# Tuning an antibody against mouse laminin gamma-3

The starting design is an antibody Fv that sits across proline-rich loops and neighbouring strands of mouse laminin subunit gamma-3 (Lamc3). All structures and outcomes here are computed, not measured.

Target sequence: HIRSDFRHGAGGWQIRSMGVSKRPLQWSQSGLLLGLRGGEELSAPKKFLGDQRLSYGQPVILTLQVPPGGSPPPIQLRLEGAGLALSLRPSSLPSPQDTRQPRRVQLQFLLQETSEEAESPLPTFHFQRLLSNLTALSIWTSGQGPGHSGQVLLCEVQLTSAWPQRELAPPASWVET

Starting design: VH: EVQLVESGGGLVQPGGSLRLSCAASGFTVSRYYMNWVRQAPGKGLEWVSFISSGGSTYYASWAKGRFTISRDNSKNTLYLQMNSLRAEDTAVYYCARRGRSWFESFDIWGQGTLVTVSS VL: AYDMTQSPSTLSASVGDRVTITCQASYSRGSWLAWYQQKPGKAPKLLIHKASSLESGVPSRFKGSGSGTEFTLTISSLQPDDFATYYCQQYYSFENVDHAFGGGTKVEIK

Modelled complex:
Amino acid sequence: HIRSDFRHGAGGWQIRSMGVSKRPLQWSQSGLLLGLRGGEELSAPKKFLGDQRLSYGQPVILTLQVPPGGSPPPIQLRLEGAGLALSLRPSSLPSPQDTRQPRRVQLQFLLQETSEEAESPLPTFHFQRLLSNLTALSIWTSGQGPGHSGQVLLCEVQLTSAWPQRELAPPASWVET
Amino acid sequence: EVQLVESGGGLVQPGGSLRLSCAASGFTVSRYYMNWVRQAPGKGLEWVSFISSGGSTYYASWAKGRFTISRDNSKNTLYLQMNSLRAEDTAVYYCARRGRSWFESFDIWGQGTLVTVSS
Amino acid sequence: AYDMTQSPSTLSASVGDRVTITCQASYSRGSWLAWYQQKPGKAPKLLIHKASSLESGVPSRFKGSGSGTEFTLTISSLQPDDFATYYCQQYYSFENVDHAFGGGTKVEIK
Repeated sequence: HIRSDFRHGAGGWQIRSMGVSKRPLQWSQSGLLLGLRGGEELSAPKKFLGDQRLSYGQPVILTLQVPPGGSPPPIQLRLEGAGLALSLRPSSLPSPQDTRQPRRVQLQFLLQETSEEAESPLPTFHFQRLLSNLTALSIWTSGQGPGHSGQVLLCEVQLTSAWPQRELAPPASWVET
Repeated sequence: EVQLVESGGGLVQPGGSLRLSCAASGFTVSRYYMNWVRQAPGKGLEWVSFISSGGSTYYASWAKGRFTISRDNSKNTLYLQMNSLRAEDTAVYYCARRGRSWFESFDIWGQGTLVTVSS
Repeated sequence: AYDMTQSPSTLSASVGDRVTITCQASYSRGSWLAWYQQKPGKAPKLLIHKASSLESGVPSRFKGSGSGTEFTLTISSLQPDDFATYYCQQYYSFENVDHAFGGGTKVEIK
């Protein structure tokens, strides 16, 4: 697994925008402040990039801290690689919790084909191609969630792998090009 | 063409069980959040349950423990297993497609299947 | 729980009338509200999502507005096809929410 937990800094994560403004990334010991404006993305450092084919069919897991009475914003995960791009929506929700308390929630984004009716198809072959040379992994929102008071923190990002042991080189199953 | 077709409704006695089916065409159910919504005769709409694209299940508080939502991806079909049925469960049951997340609305509905619980 | 209060419950109107239906939330829900139309014996049909965004194929005489706790559906010139029951729904559900529907507004011919 590849992880950022933000206990010791922003972990190489950066706010990226369409060249509109430079905003500092706000960080605390509890996580990154997730207060993105329109056109802004929170970009992952290099350790999440490159050849991530072992993560196909596995989730990217975001751990958030949500203030009392609040809700997570409508978060999407943007992937770019091998000249392809797509956005993923959360594939699951946590079990219900008491919203009158600050709480940790996990959002999962399954790394699987999602381009069906809205855009051109991105079949398994092309999705695997995207993951073979991932050049960007970003978090963005399409608006604000309902609720008030306090701010949502990004506490952890984990890229899950189907390979439980990382000491060995990847299988040679795709070396014959 | 996107379509949902429910089946499996019918007459059942109190305490009985039924399994509803919702066959989907024109899209893959496992890529969407899928829902059951019911409507008692002459009454409004009431959400029952959903299954997320990742397979996590959620229920209205009154349905939890009696109803089970599931899907069979090979058949592209959503199910609702209803146990310990009561007279107040009498309703038309709709399946409905929600978008690919919990922050999207219900864009495709089936025509519903009637469940009647009476002696 | 999350209550949606919809008013009126029944509305009588003539073709060509401007009608307005109101949906009230017990606390602020942002703009995450949908409107559905349902004709007798038929499934609901999504008209408007995110308070004011019109679904494809829905006539432009339908207009949604509002945010926070008060939302309206307006039909600018009622047509014969518009006699139906209308429901609002707060659909931004996370962990602790039944997807609350309003009680419905039946629009009848005068």

Binder residues are marked VH or VL and numbered sequentially along each chain, not by an antibody scheme. Unmarked residues belong to the target.

VH Tyr33, VH Phe50, VH Tyr58, VH Trp102 and VL Phe94 gather around the target's Leu93, while VH Phe103, VL Trp32 and VL Tyr92 cover Pro74. Salt bridges join VH Glu104 to Arg89 and VL Glu95 to Arg103. Each variant is built on and compared with the reference, the best design so far.

## VL R29F

Problem: VL Arg29, in CDR-L1, only grazes Pro146. What does an aromatic ring do here?

Solution: It is predicted to weaken binding, so the reference stays. The variant has no reliable modelled pose, and the faint original contact does not explain the loss.

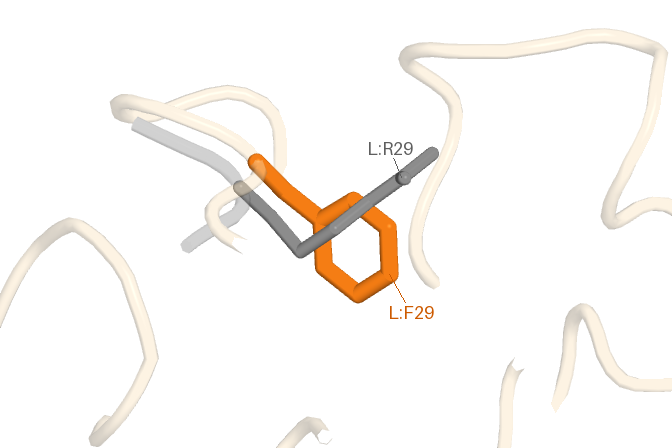
VL R29F, with the old binder overlaid on the new pose: the old side chain is gray, the new one orange, and target residues, blue in close-ups, are too distant to appear. Each close-up shows one of several predicted models, with close polar atoms joined by dashes; the discussion ignores those that don't recur across predictions.

## VL E95S

Problem: VL Glu95, in CDR-L3, rests against Pro96 and pairs with Arg103. How does a small, neutral serine compare?

Solution: Predicted binding weakens, and glutamate stays. The new arrangement is uncertain, but serine probably lacks the reach and charge to hold Arg103.

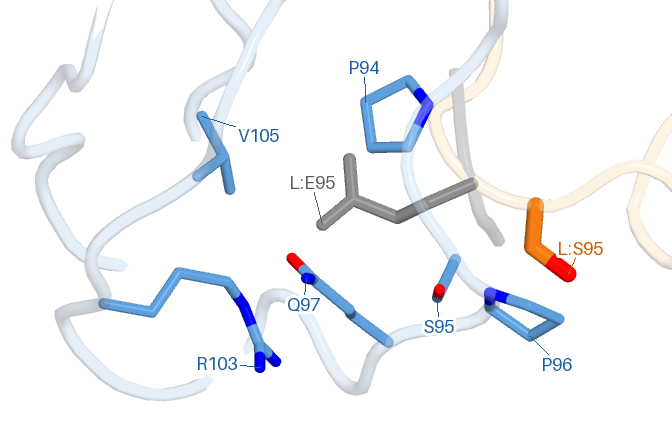
VL E95S beside target Pro94, Pro96 and Arg103.

## VL R29I

Problem: VL Arg29 still just brushes Pro146. What about a branched, hydrophobic isoleucine?

Solution: This change is predicted to strengthen binding, and the variant becomes the reference. VL Ile29 makes no lasting target contact. Elsewhere, VH Ser56 and VL Tyr2 gain hydrogen bonds to the backbone of Leu93 and Ser71, respectively, while VH Tyr58, VL Trp32 and VL Tyr92 lose their bonds to target backbone. Isoleucine may shape CDR-L1 in a way that arginine and the bulkier phenylalanine cannot.

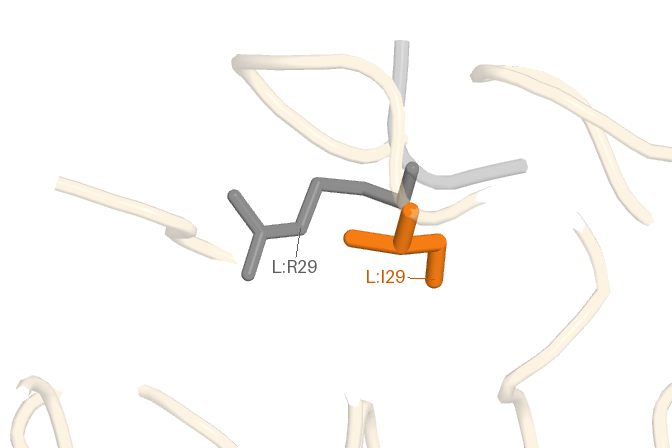
VL R29I, with the old binder overlaid on the new pose and no target residue in range.

## VH R98M

Problem: VH Arg98, in CDR-H3, has no consistent partner on the target. What happens with an uncharged methionine?

Solution: Binding is predicted to weaken sharply, and the change is dropped. No dependable pose emerges to explain why, but removing the positive charge is evidently not enough to help.

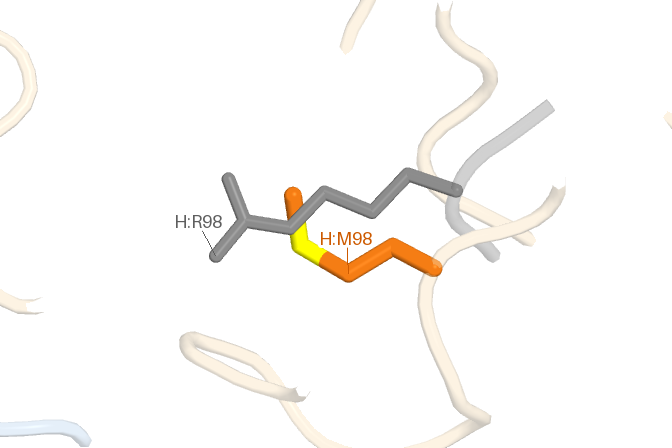
VH R98M, with no target residue near enough to draw.

## VH W102F

Problem: VH Trp102, in CDR-H3, lies against Pro74, Pro90 and Leu93. How does a smaller ring fare?

Solution: Phenylalanine is predicted to weaken binding greatly, so tryptophan remains. The variant cannot be placed with confidence, though a single ring plausibly covers too little of this hydrophobic patch.

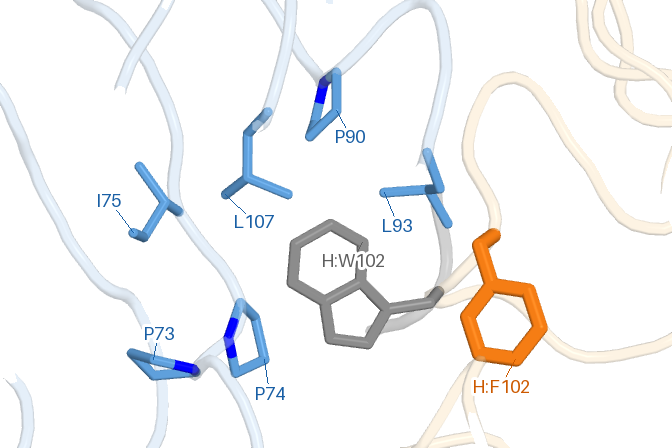
VH W102F among target Pro74, Pro90, Leu93 and Leu107.

## VH S52E

Problem: In the current reference, VH Ser52 of CDR-H2 only skims Leu93. What does a longer, acidic glutamate bring?

Solution: Predicted binding is much weaker, and serine stays. The pose is unresolved, but glutamate may crowd the loop or bring charge too near the leucine.

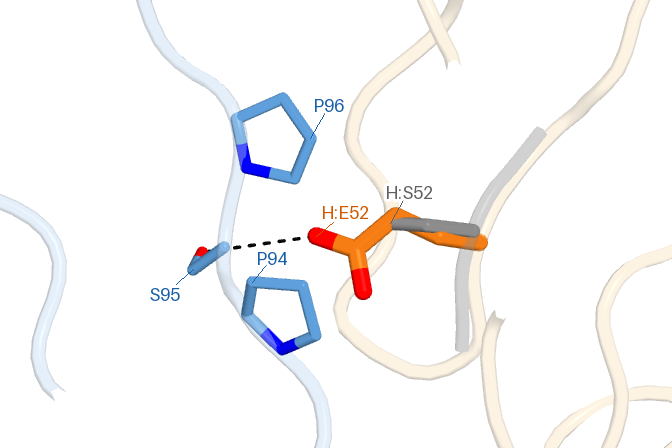
VH S52E near target Pro94, Ser95 and Pro96, with the old binder overlaid on the new pose.

## VL W32M

Problem: VL Trp32, in CDR-L1, presses against Pro74 and Ser142. What if flexible methionine takes its place?

Solution: The swap is predicted to weaken binding substantially and is set aside. With no trustworthy pose, one can only infer that proline stacks better on a flat ring than on a thin chain.

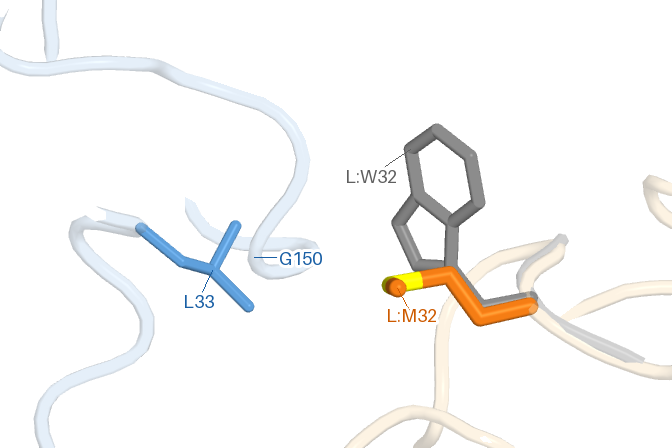
VL W32M near target Leu33 and Gly150, with the old binder overlaid on the new pose.

## VH R98D

Problem: VH Arg98 still has no steady hold on the target. What does reversing its charge do?

Solution: Aspartate is predicted to strengthen binding greatly, giving a new reference. VH Asp98 forms a salt bridge with Arg89, and the pose shifts. VH Tyr33 now meets Arg89 and bonds to the Pro90 backbone, VH Ser52 bonds to the Ser91 backbone, and VH Trp102 leaves Leu93. Given methionine's result, the benefit likely comes from offering Arg89 an opposite charge.

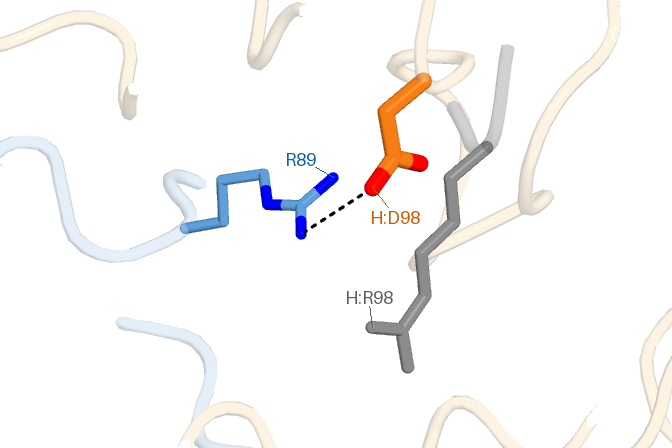
VH R98D beside target Arg89.

## VL Y27S

Problem: VL Tyr27, in CDR-L1, makes no persistent target contact. Does trimming it to serine matter?

Solution: Predicted binding is essentially unchanged, and the reference stands. VL Ser27 also finds no partner, suggesting the ring is dispensable. Contacts appear elsewhere, including VH Arg31 with Glu113 and Pro121, without net benefit.

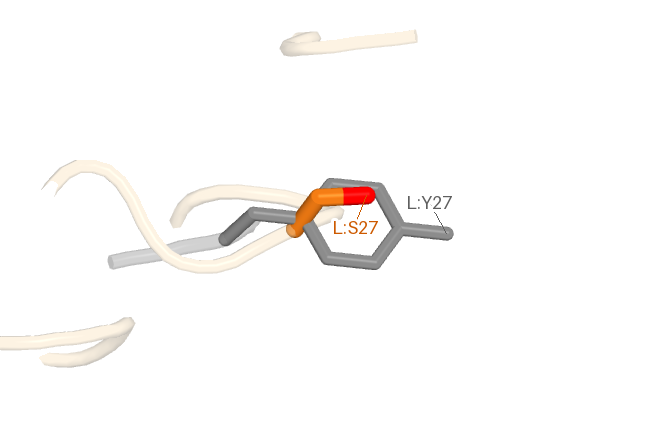
VL Y27S, with no target residue close enough to show.

## VH S52N

Problem: VH Ser52 now hydrogen-bonds to the Ser91 backbone. How does asparagine, another neutral polar residue, compare?

Solution: It is predicted to weaken binding severely, so serine is kept. No convincing pose results. Since glutamate and asparagine both fare badly, size seems a likelier obstacle than charge.

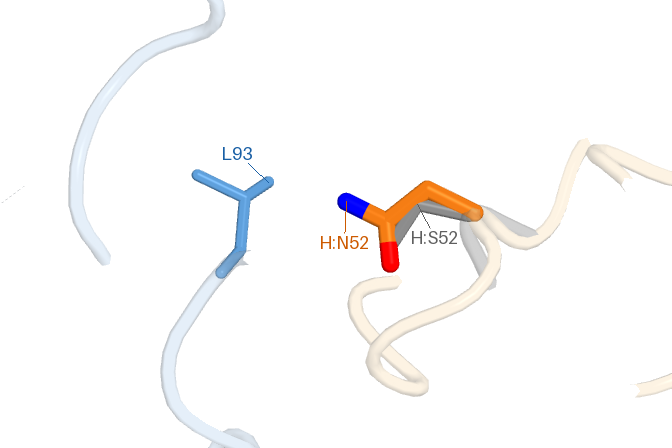
VH S52N near target Leu93, with the old binder overlaid on the new pose.

## VL Y27Q

Problem: VL Tyr27 remains without a regular partner. What does glutamine's flexible amide do?

Solution: The change is predicted to strengthen binding slightly and joins the reference. VL Gln27 hydrogen-bonds to the Gly69 backbone, while VH Arg31 settles against Pro121. The new bond may help, though so small a gain is hard to assign.

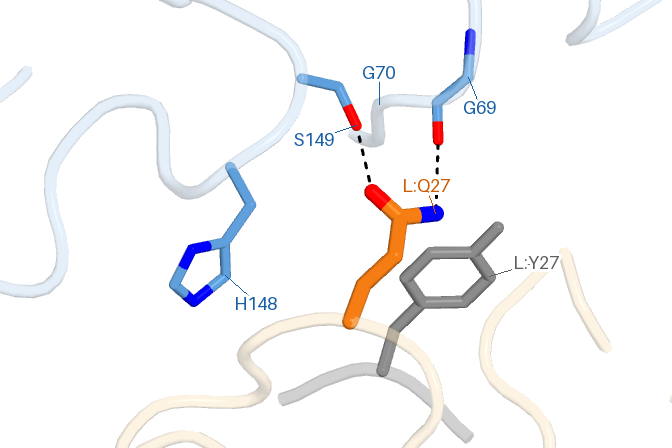
VL Y27Q near target Gly69, Gly70, His148 and Ser149.

## VL Q27H

Problem: VL Gln27 bonds to the Gly69 backbone. What follows when histidine replaces it?

Solution: Predicted binding holds about level, and glutamine stays. VL His27 only brushes Gly69 and Ser149. Elsewhere, VH Gly26 gains a backbone bond with Ala118 and VL Trp32 parts from Trp140, among other exchanges. The Gly69 bond appears either minor or replaceable.

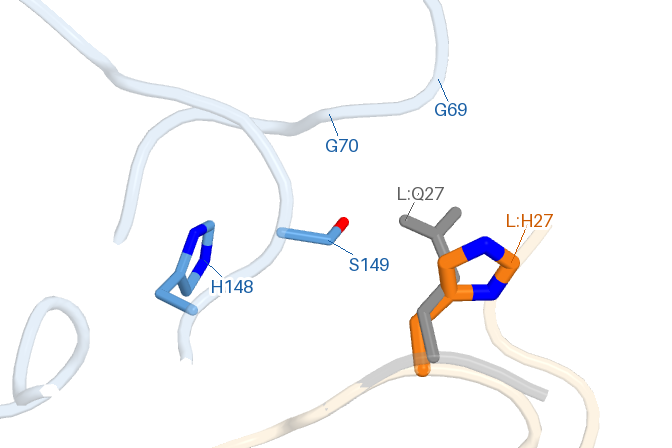
VL Q27H near target Gly69, Gly70, His148 and Ser149.

## VH Y33W

Problem: VH Tyr33, in CDR-H1, leans on Arg89 and Leu93 and bonds to the Pro90 backbone. What does a larger ring do?

Solution: It makes little difference to predicted binding, so tyrosine stays. VH Trp33 keeps those interactions and also rests on Pro90, while contacts elsewhere are traded. Both side chains offer an aromatic face and a hydrogen-bond donor, which probably explains the tie.

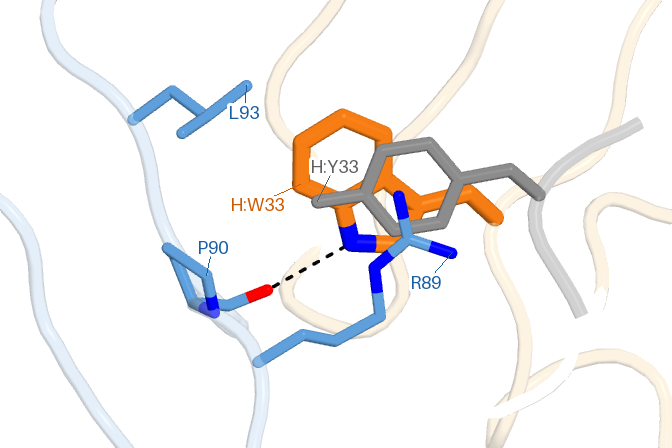
VH Y33W beside target Arg89, Pro90 and Leu93.

## VH G55L

Problem: VH Gly55, in CDR-H2, lightly touches Ser91. What comes of adding a leucine side chain?

Solution: Binding is predicted to stay about the same, and the reference keeps glycine. VH Leu55 still only skims Ser91, so its bulk likely adds little to the interface. Contacts shift around VH Arg31 and VH Arg100 with no overall gain.

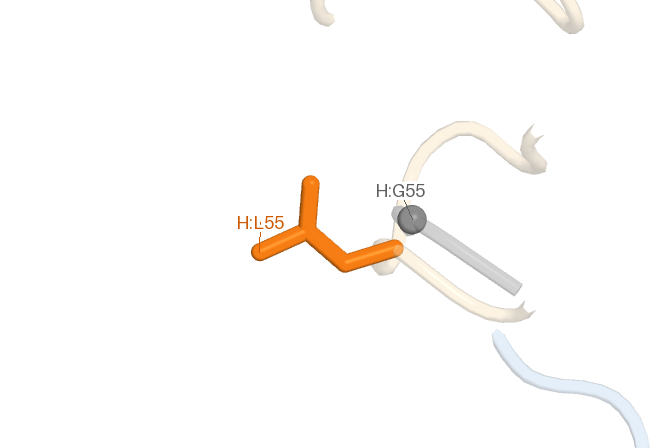
VH G55L, with no target residue within drawing distance.

## The design with VL R29I, VH R98D and VL Y27Q

The best variant carries these three changes. Together they are predicted to strengthen binding greatly over the start, and the interface is modelled with confidence.

Final design: VH: EVQLVESGGGLVQPGGSLRLSCAASGFTVSRYYMNWVRQAPGKGLEWVSFISSGGSTYYASWAKGRFTISRDNSKNTLYLQMNSLRAEDTAVYYCARDGRSWFESFDIWGQGTLVTVSS VL: AYDMTQSPSTLSASVGDRVTITCQASQSIGSWLAWYQQKPGKAPKLLIHKASSLESGVPSRFKGSGSGTEFTLTISSLQPDDFATYYCQQYYSFENVDHAFGGGTKVEIK

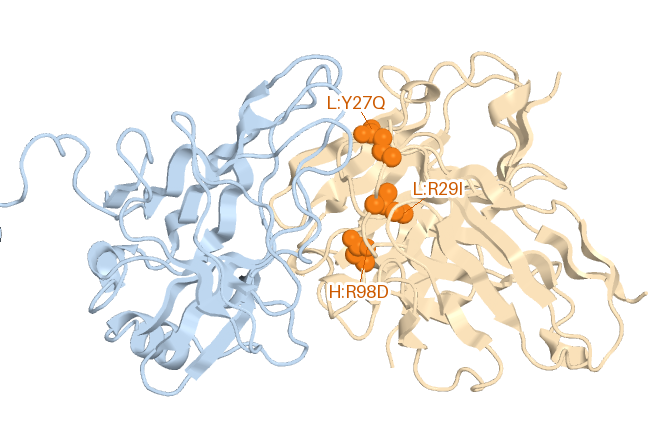
The whole final complex, with the target pale blue, the binder pale orange and side chains that differ from the start as orange spheres.

## What this target wants

The predictions favor acidic partners for the target's arginines: VH Asp98 for Arg89 and VL Glu95 for Arg103. They also favor broad aromatic faces. In the final model, VL Trp32 covers Pro74, Trp140 and Ser142, while VH Trp102 lies against Gln76, Arg89 and Glu117. VH position 33 accepts tyrosine or tryptophan beside Leu93.

VH position 52 does best as a small serine bonding to the target backbone. Isoleucine is preferred at VL position 29, apparently for indirect reasons. VL position 27 is tolerant, with glutamine slightly ahead of tyrosine, and VH position 55 accepts leucine.

The predictions argue against shrinking either tryptophan, enlarging VH Ser52, removing the acid at VL position 95, and placing methionine at VH position 98 or phenylalanine at VL position 29.